Designing a minibinder against the monooxygenase HmoA

The target is the heme-degrading monooxygenase HmoA from Bacillaceae, or possibly one domain of it.

Target sequence: MFLYLLDHKLHIDQSMFVLTNKDKTLYLTETQQAIDPSLLSKEDNSYKVIDGTQLLPSEQHIYVVCNHIPVTQEGMETFEERFQNRARKVEDEPGFVAIRVCRPLNSDTYVIITFWQSEEAFTIWQQSNAYKEAHKKRRTASGIDHQRPEIFPRSSYVNKYHVHHL

The binder is a 63-residue miniprotein with two helices joined by a loop.

Starting sequence: MTIEEEIREAEEELELLDEIVDYLFGKALSTGKLRDVRAWMKYSDIRDDVAAELAELRERAAA

Computed backbone of the complex, before any changes:
């Protein structure tokens, strides 16, 4: 499956989500086959979806959070492996709709997209994560040296949107 | 310590690490900060080391 974040509408037989916030408007679509590159601009972002299978609702207002994480080419395999091995507990949260882990096809920046029934559902999830004491009895792993090359060439950033259907 | 006791301790540690990794994943996605992404990956590495040790212990116990 492929996912596209576009700065324009496509005149194709695919449903598109309109993502809006105070700063900008983007268009999101998912396809089983790659879109013909002649329909895309250089500023459009193309992705391969490597994780996430939930259906997106066609008639609900949803809230979308996009985490953009630049990764070096050398770090891509290691970074993707972490998503494959996760406990997937976010998928069980109240008001969760979907997740998409997206490998960039035309950049170095992954996007991890979470879809929520409302902004309130996302906020409740954030607050439920606000405090958990990481470990109190970490004894064994402290002796293991996990020196790995830095795989993040630049800062990550997050964008949040309200969604309307076309 | 017996191999069965080592297995039990590794299983308990792995459960704790799974909780920590899940928490750090949620924090990384909610904050969008790279330091939180790095923490999630660091603890994922530690978790994988414990999982590998547990697999080795179970293999030795079955021999």
């Amino acid at each position: 499956m492929f996912l596209y974040l576009l700065d324009h509408k496509l005149h194709i037989d695919q449903s598109m989500f309109v993502l809006t916030n105070k700063d900008k408007t983007l268009y999101l679509t998912e396809t089983q086959q790659a879109i013909d590159p002649s329909l895309l601009s250089k500023e459009d972002n193309s992705y391969k979806v490597i994780d996430g299978t939930q259906l997106l609702p066609s008639e609900q207002h949803i809230y979308v959070v996009c985490n953009h994480i630049p990764v070096t080419q050398e770090g891509m395999e290691t970074f993707e492996e972490r998503f494959q091995n996760r406990a997937r507990k976010v998928e069980d949260e109240p008001g969760f709709v979907a997740i998409r882990v997206c490998r960039p096809l035309n950049s170095d920046t992954y996007v991890i997209i979470t879809f929520w029934q409302s902004e309130e559902a996302f906020t409740i999830w954030q607050q439920s994560n606000a405090y958990k004491e990481a470990h109190k009895k970490r004894r064994t792993a402290s002796g293991i040296d996990h020196q790995r090359p830095e795989i993040f060439p630049r800062s990550s950033y997050v964008n949040k949107y309200h969604v309307h259907h076309l | 310590m017996t191999i069965e006791e080592e297995i039990r301790e590794a299983e308990e540690e792995l459960e704790l690490l799974d909780e920590i990794v899940d928490y750090l994943f949620g924090k990384a996605l909610s904050t969008g900060k790279l330091r939180d992404v790095r923490a999630w990956m660091k603890y994922s590495d530690i978790r994988d080391d414990v999982a590998a040790e547990l697999a080795e212990l179970r293999e030795r116990a079955a021999a």

The site combines helices, strands and loops. The target's hydrophobic Ile69, Phe79, Phe83 and Phe152 meet the binder's Phe25, Val37, Trp40 and Met41, while charged target residues such as Arg82, Lys89, Arg148 and Glu150 lie around them. Computation, not experiment, supplies every structure and binding outcome here.

Each candidate makes one replacement in the reference, the best binder so far, which at first is the starting design.

Candidate 1. Problem: Does Asp45 to Trp, in the binder's second helix, strengthen binding? Solution: Yes, predicted binding strengthens. Asp45 forms salt bridges with the target's Arg82 and Arg148 and touches His146. Trp gives these up to lie against Arg148 and hydrogen-bond to Thr78. The binder's Trp40 also reaches the target's Phe79, although its Asp49 loses a hydrogen bond to His146. A broad ring against an arginine may be worth more than exposed ion pairs, which compete with water. This candidate becomes the reference.

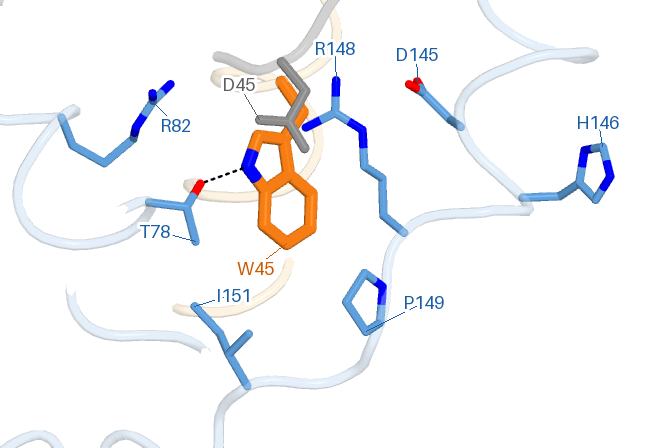
Asp45 to Trp near the target's Thr78, Arg82 and Arg148, with the old side chain gray, the new one orange and target residues blue. Throughout, dashed lines are the polar contacts of just the one model drawn; the discussion ignores those that don't recur across predictions.

Candidate 2. Problem: Tighter or looser binding after Glu19 to Lys, in the first helix? Solution: Looser, by prediction. Glu19 only grazes the target's Lys89, whereas Lys rests against Tyr131. Putting a positive charge near the target's Lys89 and Lys132 may cost more than that contact returns. Glu19 stays.

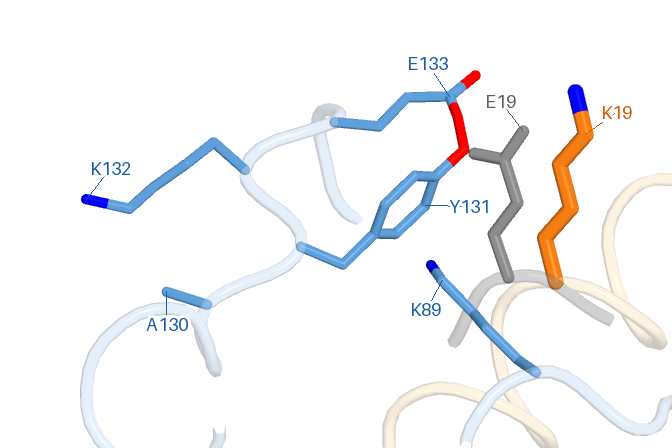
Glu19 to Lys, with the target's Lys89, Tyr131 and Lys132.

Candidate 3. Problem: Is the Asp48 to Glu variant, altered in the second helix, a stronger or weaker binder than the reference? Solution: Weaker, as modelled. Both acids pair with the target's Arg82 and sit near the like charge of Glu81. However, hydrogen bonds from the binder's Ser44 to Arg82 and from its Trp45 to Thr78 disappear. The extra methylene seems to unsettle its neighbours, and Asp48 remains.

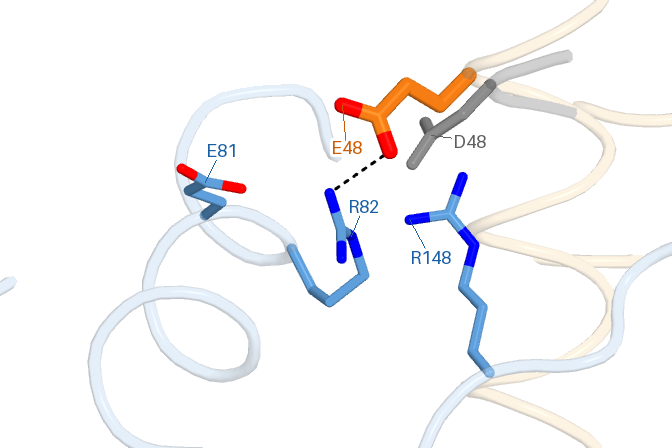
Asp48 to Glu, with the target's Glu81, Arg82 and Arg148.

Candidate 4. Problem: Does Ser30 to Glu, near the end of the first helix, favour binding or disfavour it? Solution: It is predicted to disfavour it. Ser30 touches the target's Gln126 and makes a backbone hydrogen bond with it; Glu also touches and hydrogen-bonds to Gln126. These similar contacts explain little, but a larger, charged group may be awkward so near the target's Phe122. Ser30 is retained.

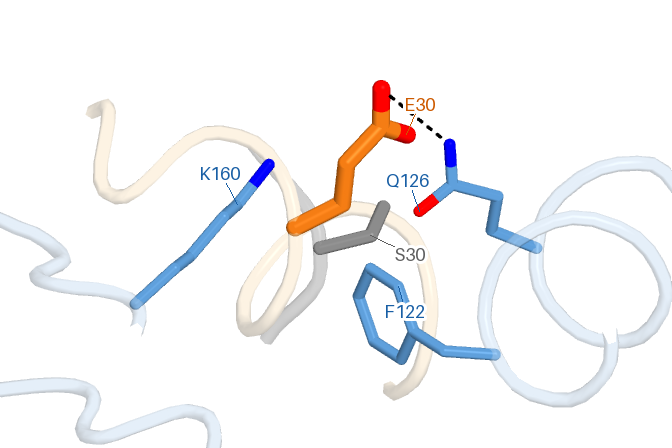
Ser30 to Glu, with the target's Phe122 and Gln126.

Candidate 5. Problem: Consider Ile46 to Leu, in the second helix. Does it raise, lower or preserve binding? Solution: It preserves computed binding. Ile46 has no lasting target contact in the reference, while Leu reaches the target's Ile144. This hydrophobic contact is perhaps too peripheral to matter, and the reference stands.

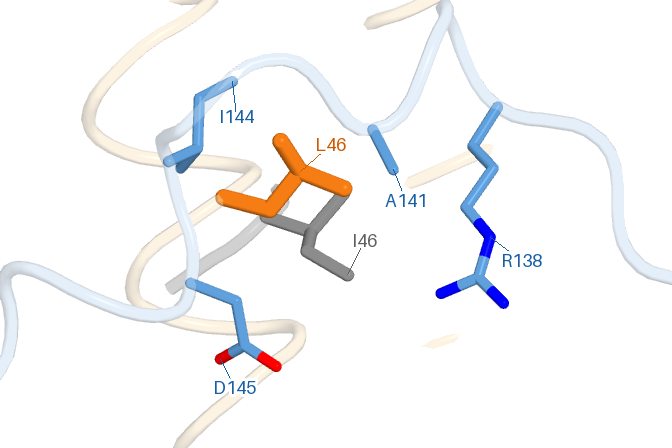
Ile46 to Leu, with the target's Ala141 and Ile144.

Candidate 6. Problem: Is Glu19 to Pro harmful or helpful to the complex? Solution: Harmful, the prediction says. The faint contact with the target's Lys89 goes, and nothing steady replaces it. Proline lacks the backbone NH that a helix needs, so it may distort the first helix. Like Lys, it also removes a negative charge near target lysines, a possible shared cause. Glu19 is kept.

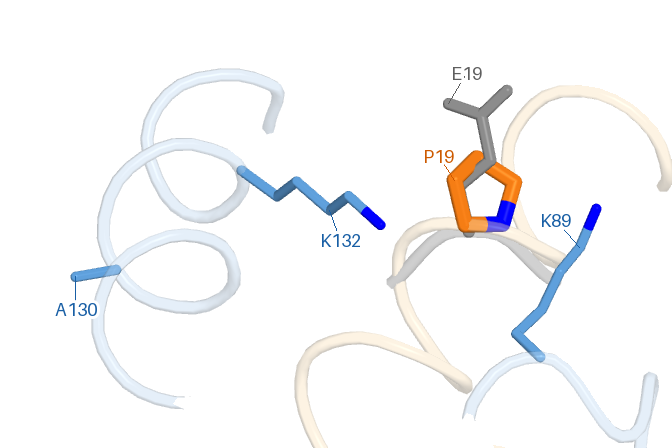
Glu19 to Pro, with the target's Lys89, Ala130 and Lys132.

Candidate 7. Problem: Does Asp49 to Ala, in the second helix, strengthen binding? Solution: No, predicted binding gets weaker. In the reference, Asp49 forms a salt bridge with the target's Arg148, the residue against which the binder's Trp45 lies. Short, uncharged Ala makes no stable target contact. The missing ion pair is the likely cause, and Asp49 stays.

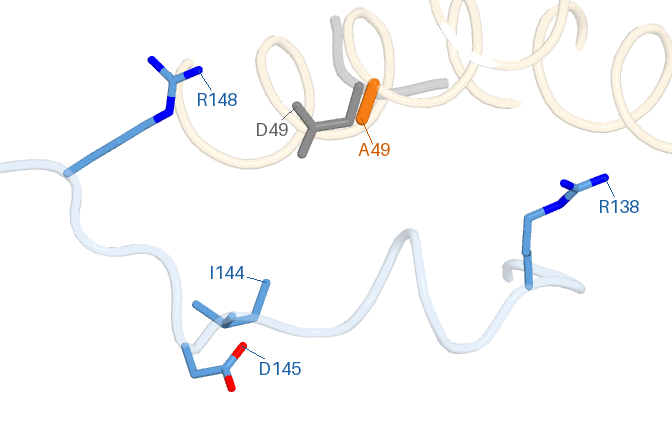
Asp49 to Ala, with the target's Ile144, Asp145 and Arg148.

Candidate 8. Problem: Tighter or looser binding after Ile46 to Val? Solution: Neither, really, in the model. Val touches the target's Ile144 and His146, where Ile has no regular partner. Elsewhere, the binder's Glu19 gains a salt bridge with Lys136 and its Ile20 leaves Ala134. With Ile, Leu and Val on a par, this position seems indifferent to the exact aliphatic shape. The reference is unchanged.

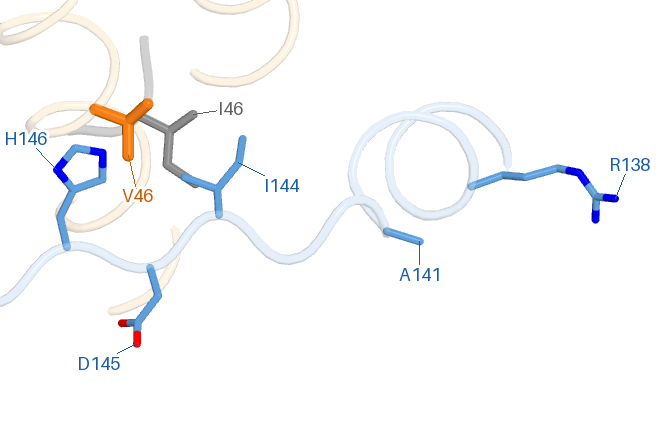
Ile46 to Val, with the target's Ile144 and His146.

Candidate 9. Problem: Is the Met41 to Val variant, altered in the second helix, stronger or weaker than the reference? Solution: Neither; its predicted binding is about level. Val meets the same target residues as Met: Phe79, Arg82 and Phe152. The smaller hydrophobic side chain apparently covers this patch adequately, but without an advantage it does not displace Met41.

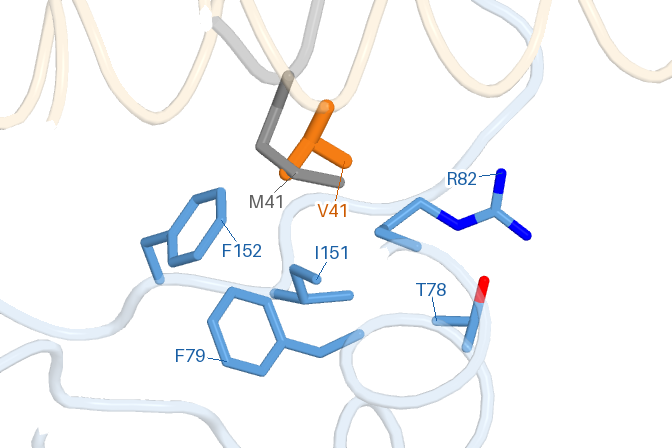
Met41 to Val, with the target's Phe79, Arg82 and Phe152.

Candidate 10. Problem: Does Leu29 to Tyr, late in the first helix, favour binding or disfavour it? Solution: It strongly disfavours modelled binding. Leu29 nestles against the target's Asn67, Ile112 and Trp125, with a backbone hydrogen bond to Asn67. Tyr loses that bond but reaches further, to Val65, Thr114 and Phe122, and makes new hydrogen bonds. The binder shifts on the target, and its Phe25 leaves Phe83. The ring probably overfills the pocket, so its added contacts come at the expense of the overall fit. Leu29 remains.

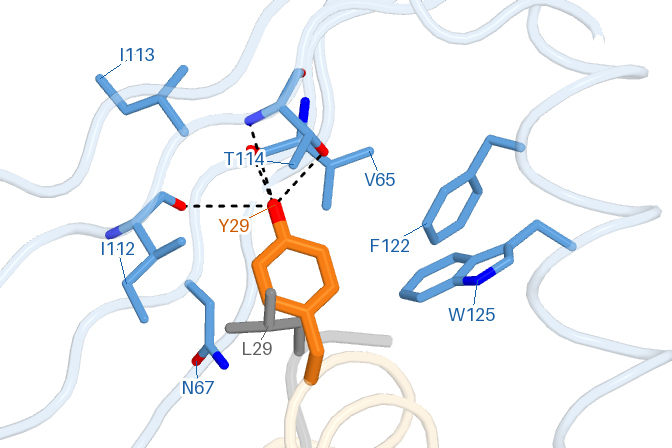
Leu29 to Tyr, with the target's Val65, Asn67, Ile112, Thr114 and Trp125.

Candidate 11. Problem: Consider Tyr23 to Ile, in the first helix. Does it raise, lower or preserve binding? Solution: It raises predicted binding. Tyr lies against the target's Ala130 and Tyr131, whereas Ile contacts Lys132, Glu133 and Lys136. The binder's Gly26 gains a backbone hydrogen bond to Asn129, and its Lys27 a salt bridge with Glu133. A compact hydrophobic group can rest on the carbon stems of charged side chains, and here it may let the helices settle together. This is the new reference, carrying Ile23 and Trp45.

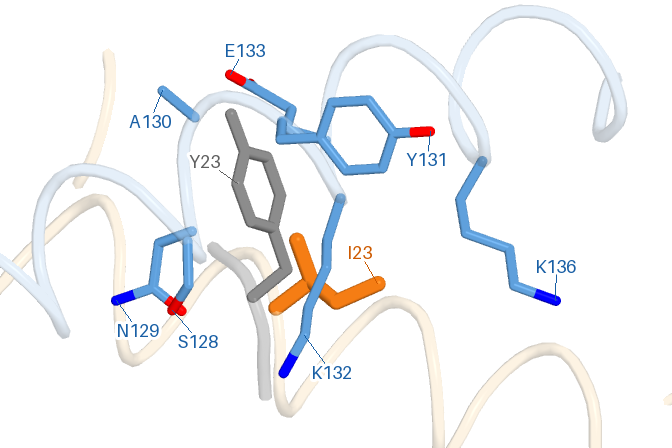
Tyr23 to Ile, with the target's Asn129, Tyr131, Lys132, Glu133 and Lys136.

Candidate 12. Problem: Is Tyr43 to Glu, in the second helix, harmful or helpful to the complex? Solution: Helpful, as computed. Tyr43 has no consistent target partner, but Glu forms a salt bridge with the target's Arg139. The binder also gains contacts from Leu16 to Lys137, Asp22 to Lys89 and Ser30 to Asn129. The acid plausibly steadies this positively charged target loop. Glu43 joins Ile23 and Trp45 in the reference.

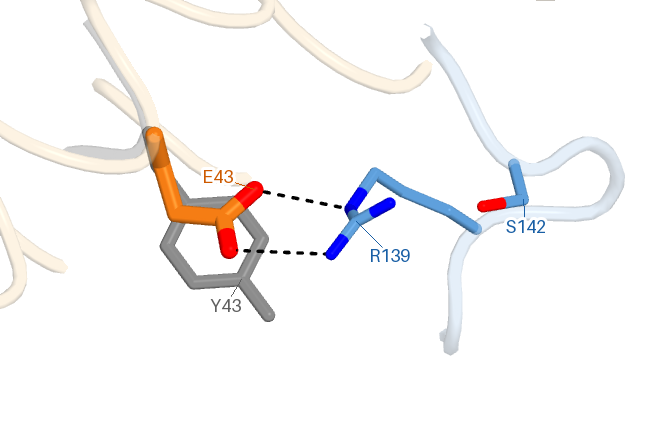
Tyr43 to Glu, with the target's Arg139 and Ser142.

Candidate 13. Problem: Does Ile23 to Tyr, which restores the starting residue, strengthen binding? Solution: No, modelled binding weakens. Tyr keeps contact with the target's Lys132 and touches Asn129, but gives up Glu133 and Lys136. The binder's Leu16 and Leu17 also lose their hold on Arg139. The advantage of Ile thus persists with Glu43 present, perhaps because the larger ring hinders close approach. Ile23 stays.

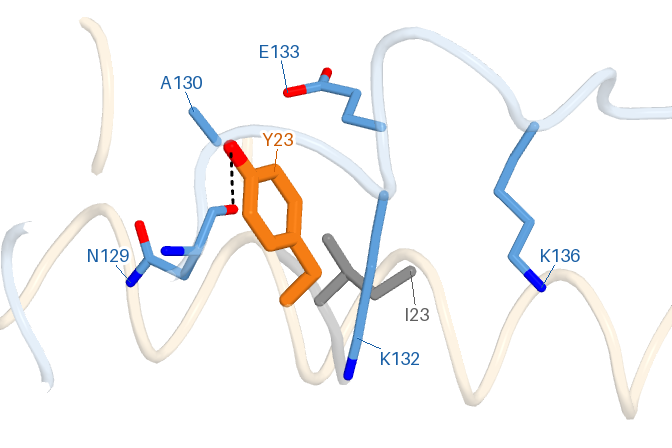
Ile23 to Tyr, with the target's Asn129, Lys132, Glu133 and Lys136.

Candidate 14. Problem: Tighter or looser binding after Leu16 to Asp, in the first helix? Solution: Neither, by prediction. Leu leans on the target's Lys137 and Arg139, while Asp forms a salt bridge with Lys137. The binder's Asp22 meanwhile loses its bridge to Lys89. Gains and losses appear to cancel, and Leu16 is retained.

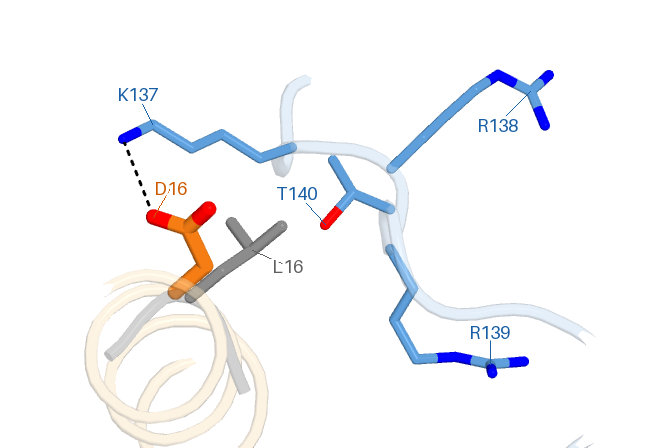
Leu16 to Asp, with the target's Lys137 and Arg139.

Candidate 15. Problem: Is the Arg38 to His variant, altered in the second helix, stronger or weaker than the reference? Solution: Weaker, in the model. Both residues touch the target's Phe152, but the salt bridge from Arg to the target's Glu150 becomes a hydrogen bond with His. Histidine is shorter and mostly neutral, which suggests that the full positive charge matters. Arg38 remains.

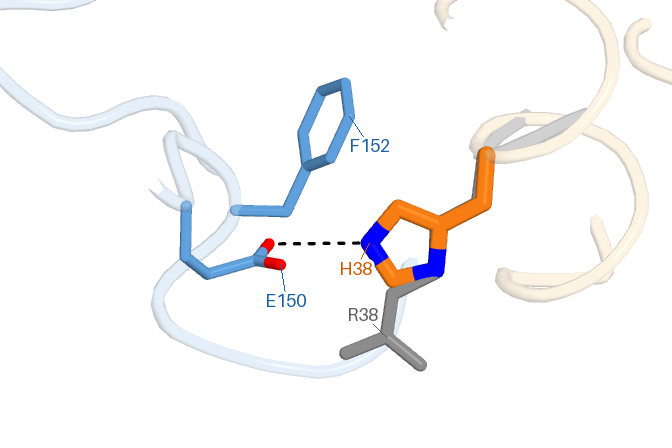
Arg38 to His, with the target's Glu150 and Phe152.

Candidate 16. Problem: Does Ser30 to Asp favour binding or disfavour it? Solution: It disfavours computed binding. In this reference, Ser30 fits against the target's Phe122, Trp125 and Gln126 and hydrogen-bonds to Gln126 and Asn129. Asp keeps Trp125 and Gln126 but loses the others, and the binder's Gly26 also loses its bond to Asn129. Since both Asp and Glu fare worse, this partly aromatic spot probably resists charge, extra bulk or both. Ser30 is kept.

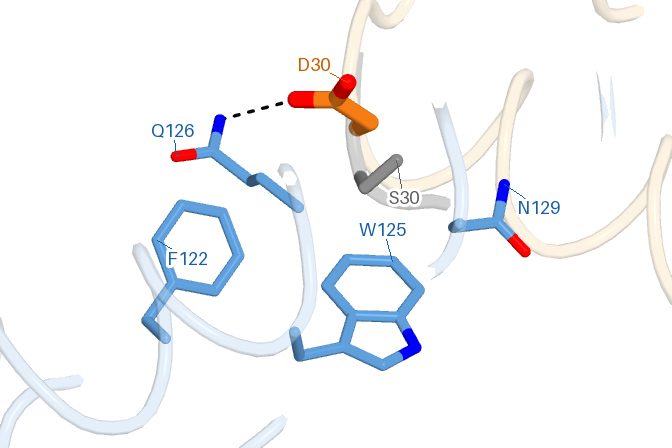
Ser30 to Asp, with the target's Phe122, Trp125, Gln126 and Asn129.

Candidate 17. Problem: Consider Glu13 to Arg, in the first helix. Does it raise, lower or preserve binding? Solution: It roughly preserves predicted binding. Glu merely brushes the target's Arg139, and Arg merely brushes Ile144. Hydrogen bonds to the target's Asn129 rearrange, and the binder's Asp22 loses its bridge to Lys89. So little effect from a charge reversal suggests a position on the fringe of the interface. The reference stands.

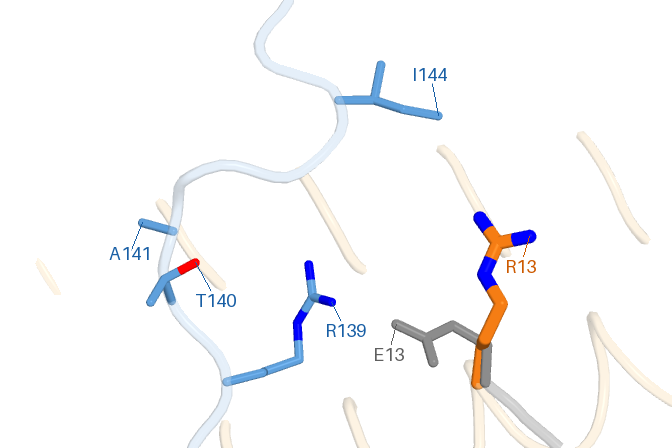
Glu13 to Arg, with the target's Arg139 and Ile144.

Candidate 18. Problem: Is Glu43 to Leu harmful or helpful to the complex? Solution: Harmful, as modelled. The salt bridge with the target's Arg139 vanishes, and Leu finds no lasting partner. The binder's Leu16, Leu17 and Ile20 also lose contacts with Lys137, Arg139 and Lys136, respectively. Neither Leu nor Tyr matches Glu here, which supports the inference that its charge secures this loop. Glu43 stays.

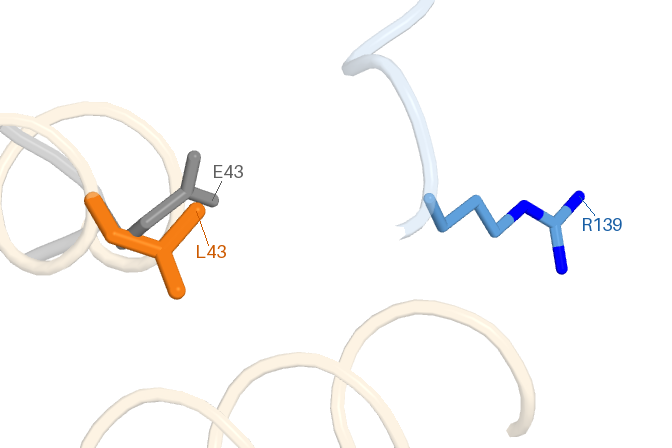
Glu43 to Leu, with the target's Arg139.

The best design overall is candidate 12, combining Tyr23 to Ile, Tyr43 to Glu and Asp45 to Trp. Its predicted binding is far better than that of the starting design, and its interface is modelled with confidence.

Final sequence: MTIEEEIREAEEELELLDEIVDILFGKALSTGKLRDVRAWMKESWIRDDVAAELAELRERAAA

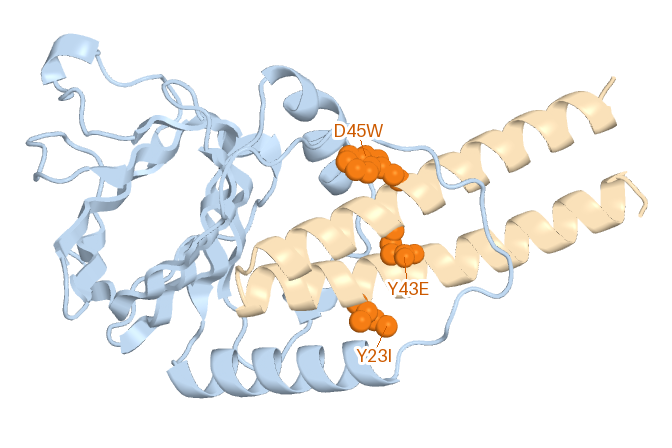
The whole final complex, with the target pale blue, the binder pale orange and the side chains that differ from the start as orange spheres.

What does this target want from a binder? The predictions favour a hydrophobic centre that fits without crowding: Leu29 against the target's Ile112 and Trp125, and Met or Val at binder position 41 against Phe79 and Phe152. The binder's Phe25, Leu34, Val37 and Trp40 complete this surface, though none is varied here. Around it, the predictions favour small, neutral Ser30, compact Ile23 and the broad ring of Trp45.

At the edges, they favour matched charges: the binder's Arg38 with the target's Glu150, Glu43 with Arg139, Asp48 with Arg82, and Asp49 with Arg148. Binder positions 13, 16 and 46 tolerate the replacements tried. The predictions argue most strongly against Tyr at 29, and also against Tyr at 23, acids at 30, Lys or Pro at 19, a longer acid at 48, and loss of the charge at 38, 43 or 49.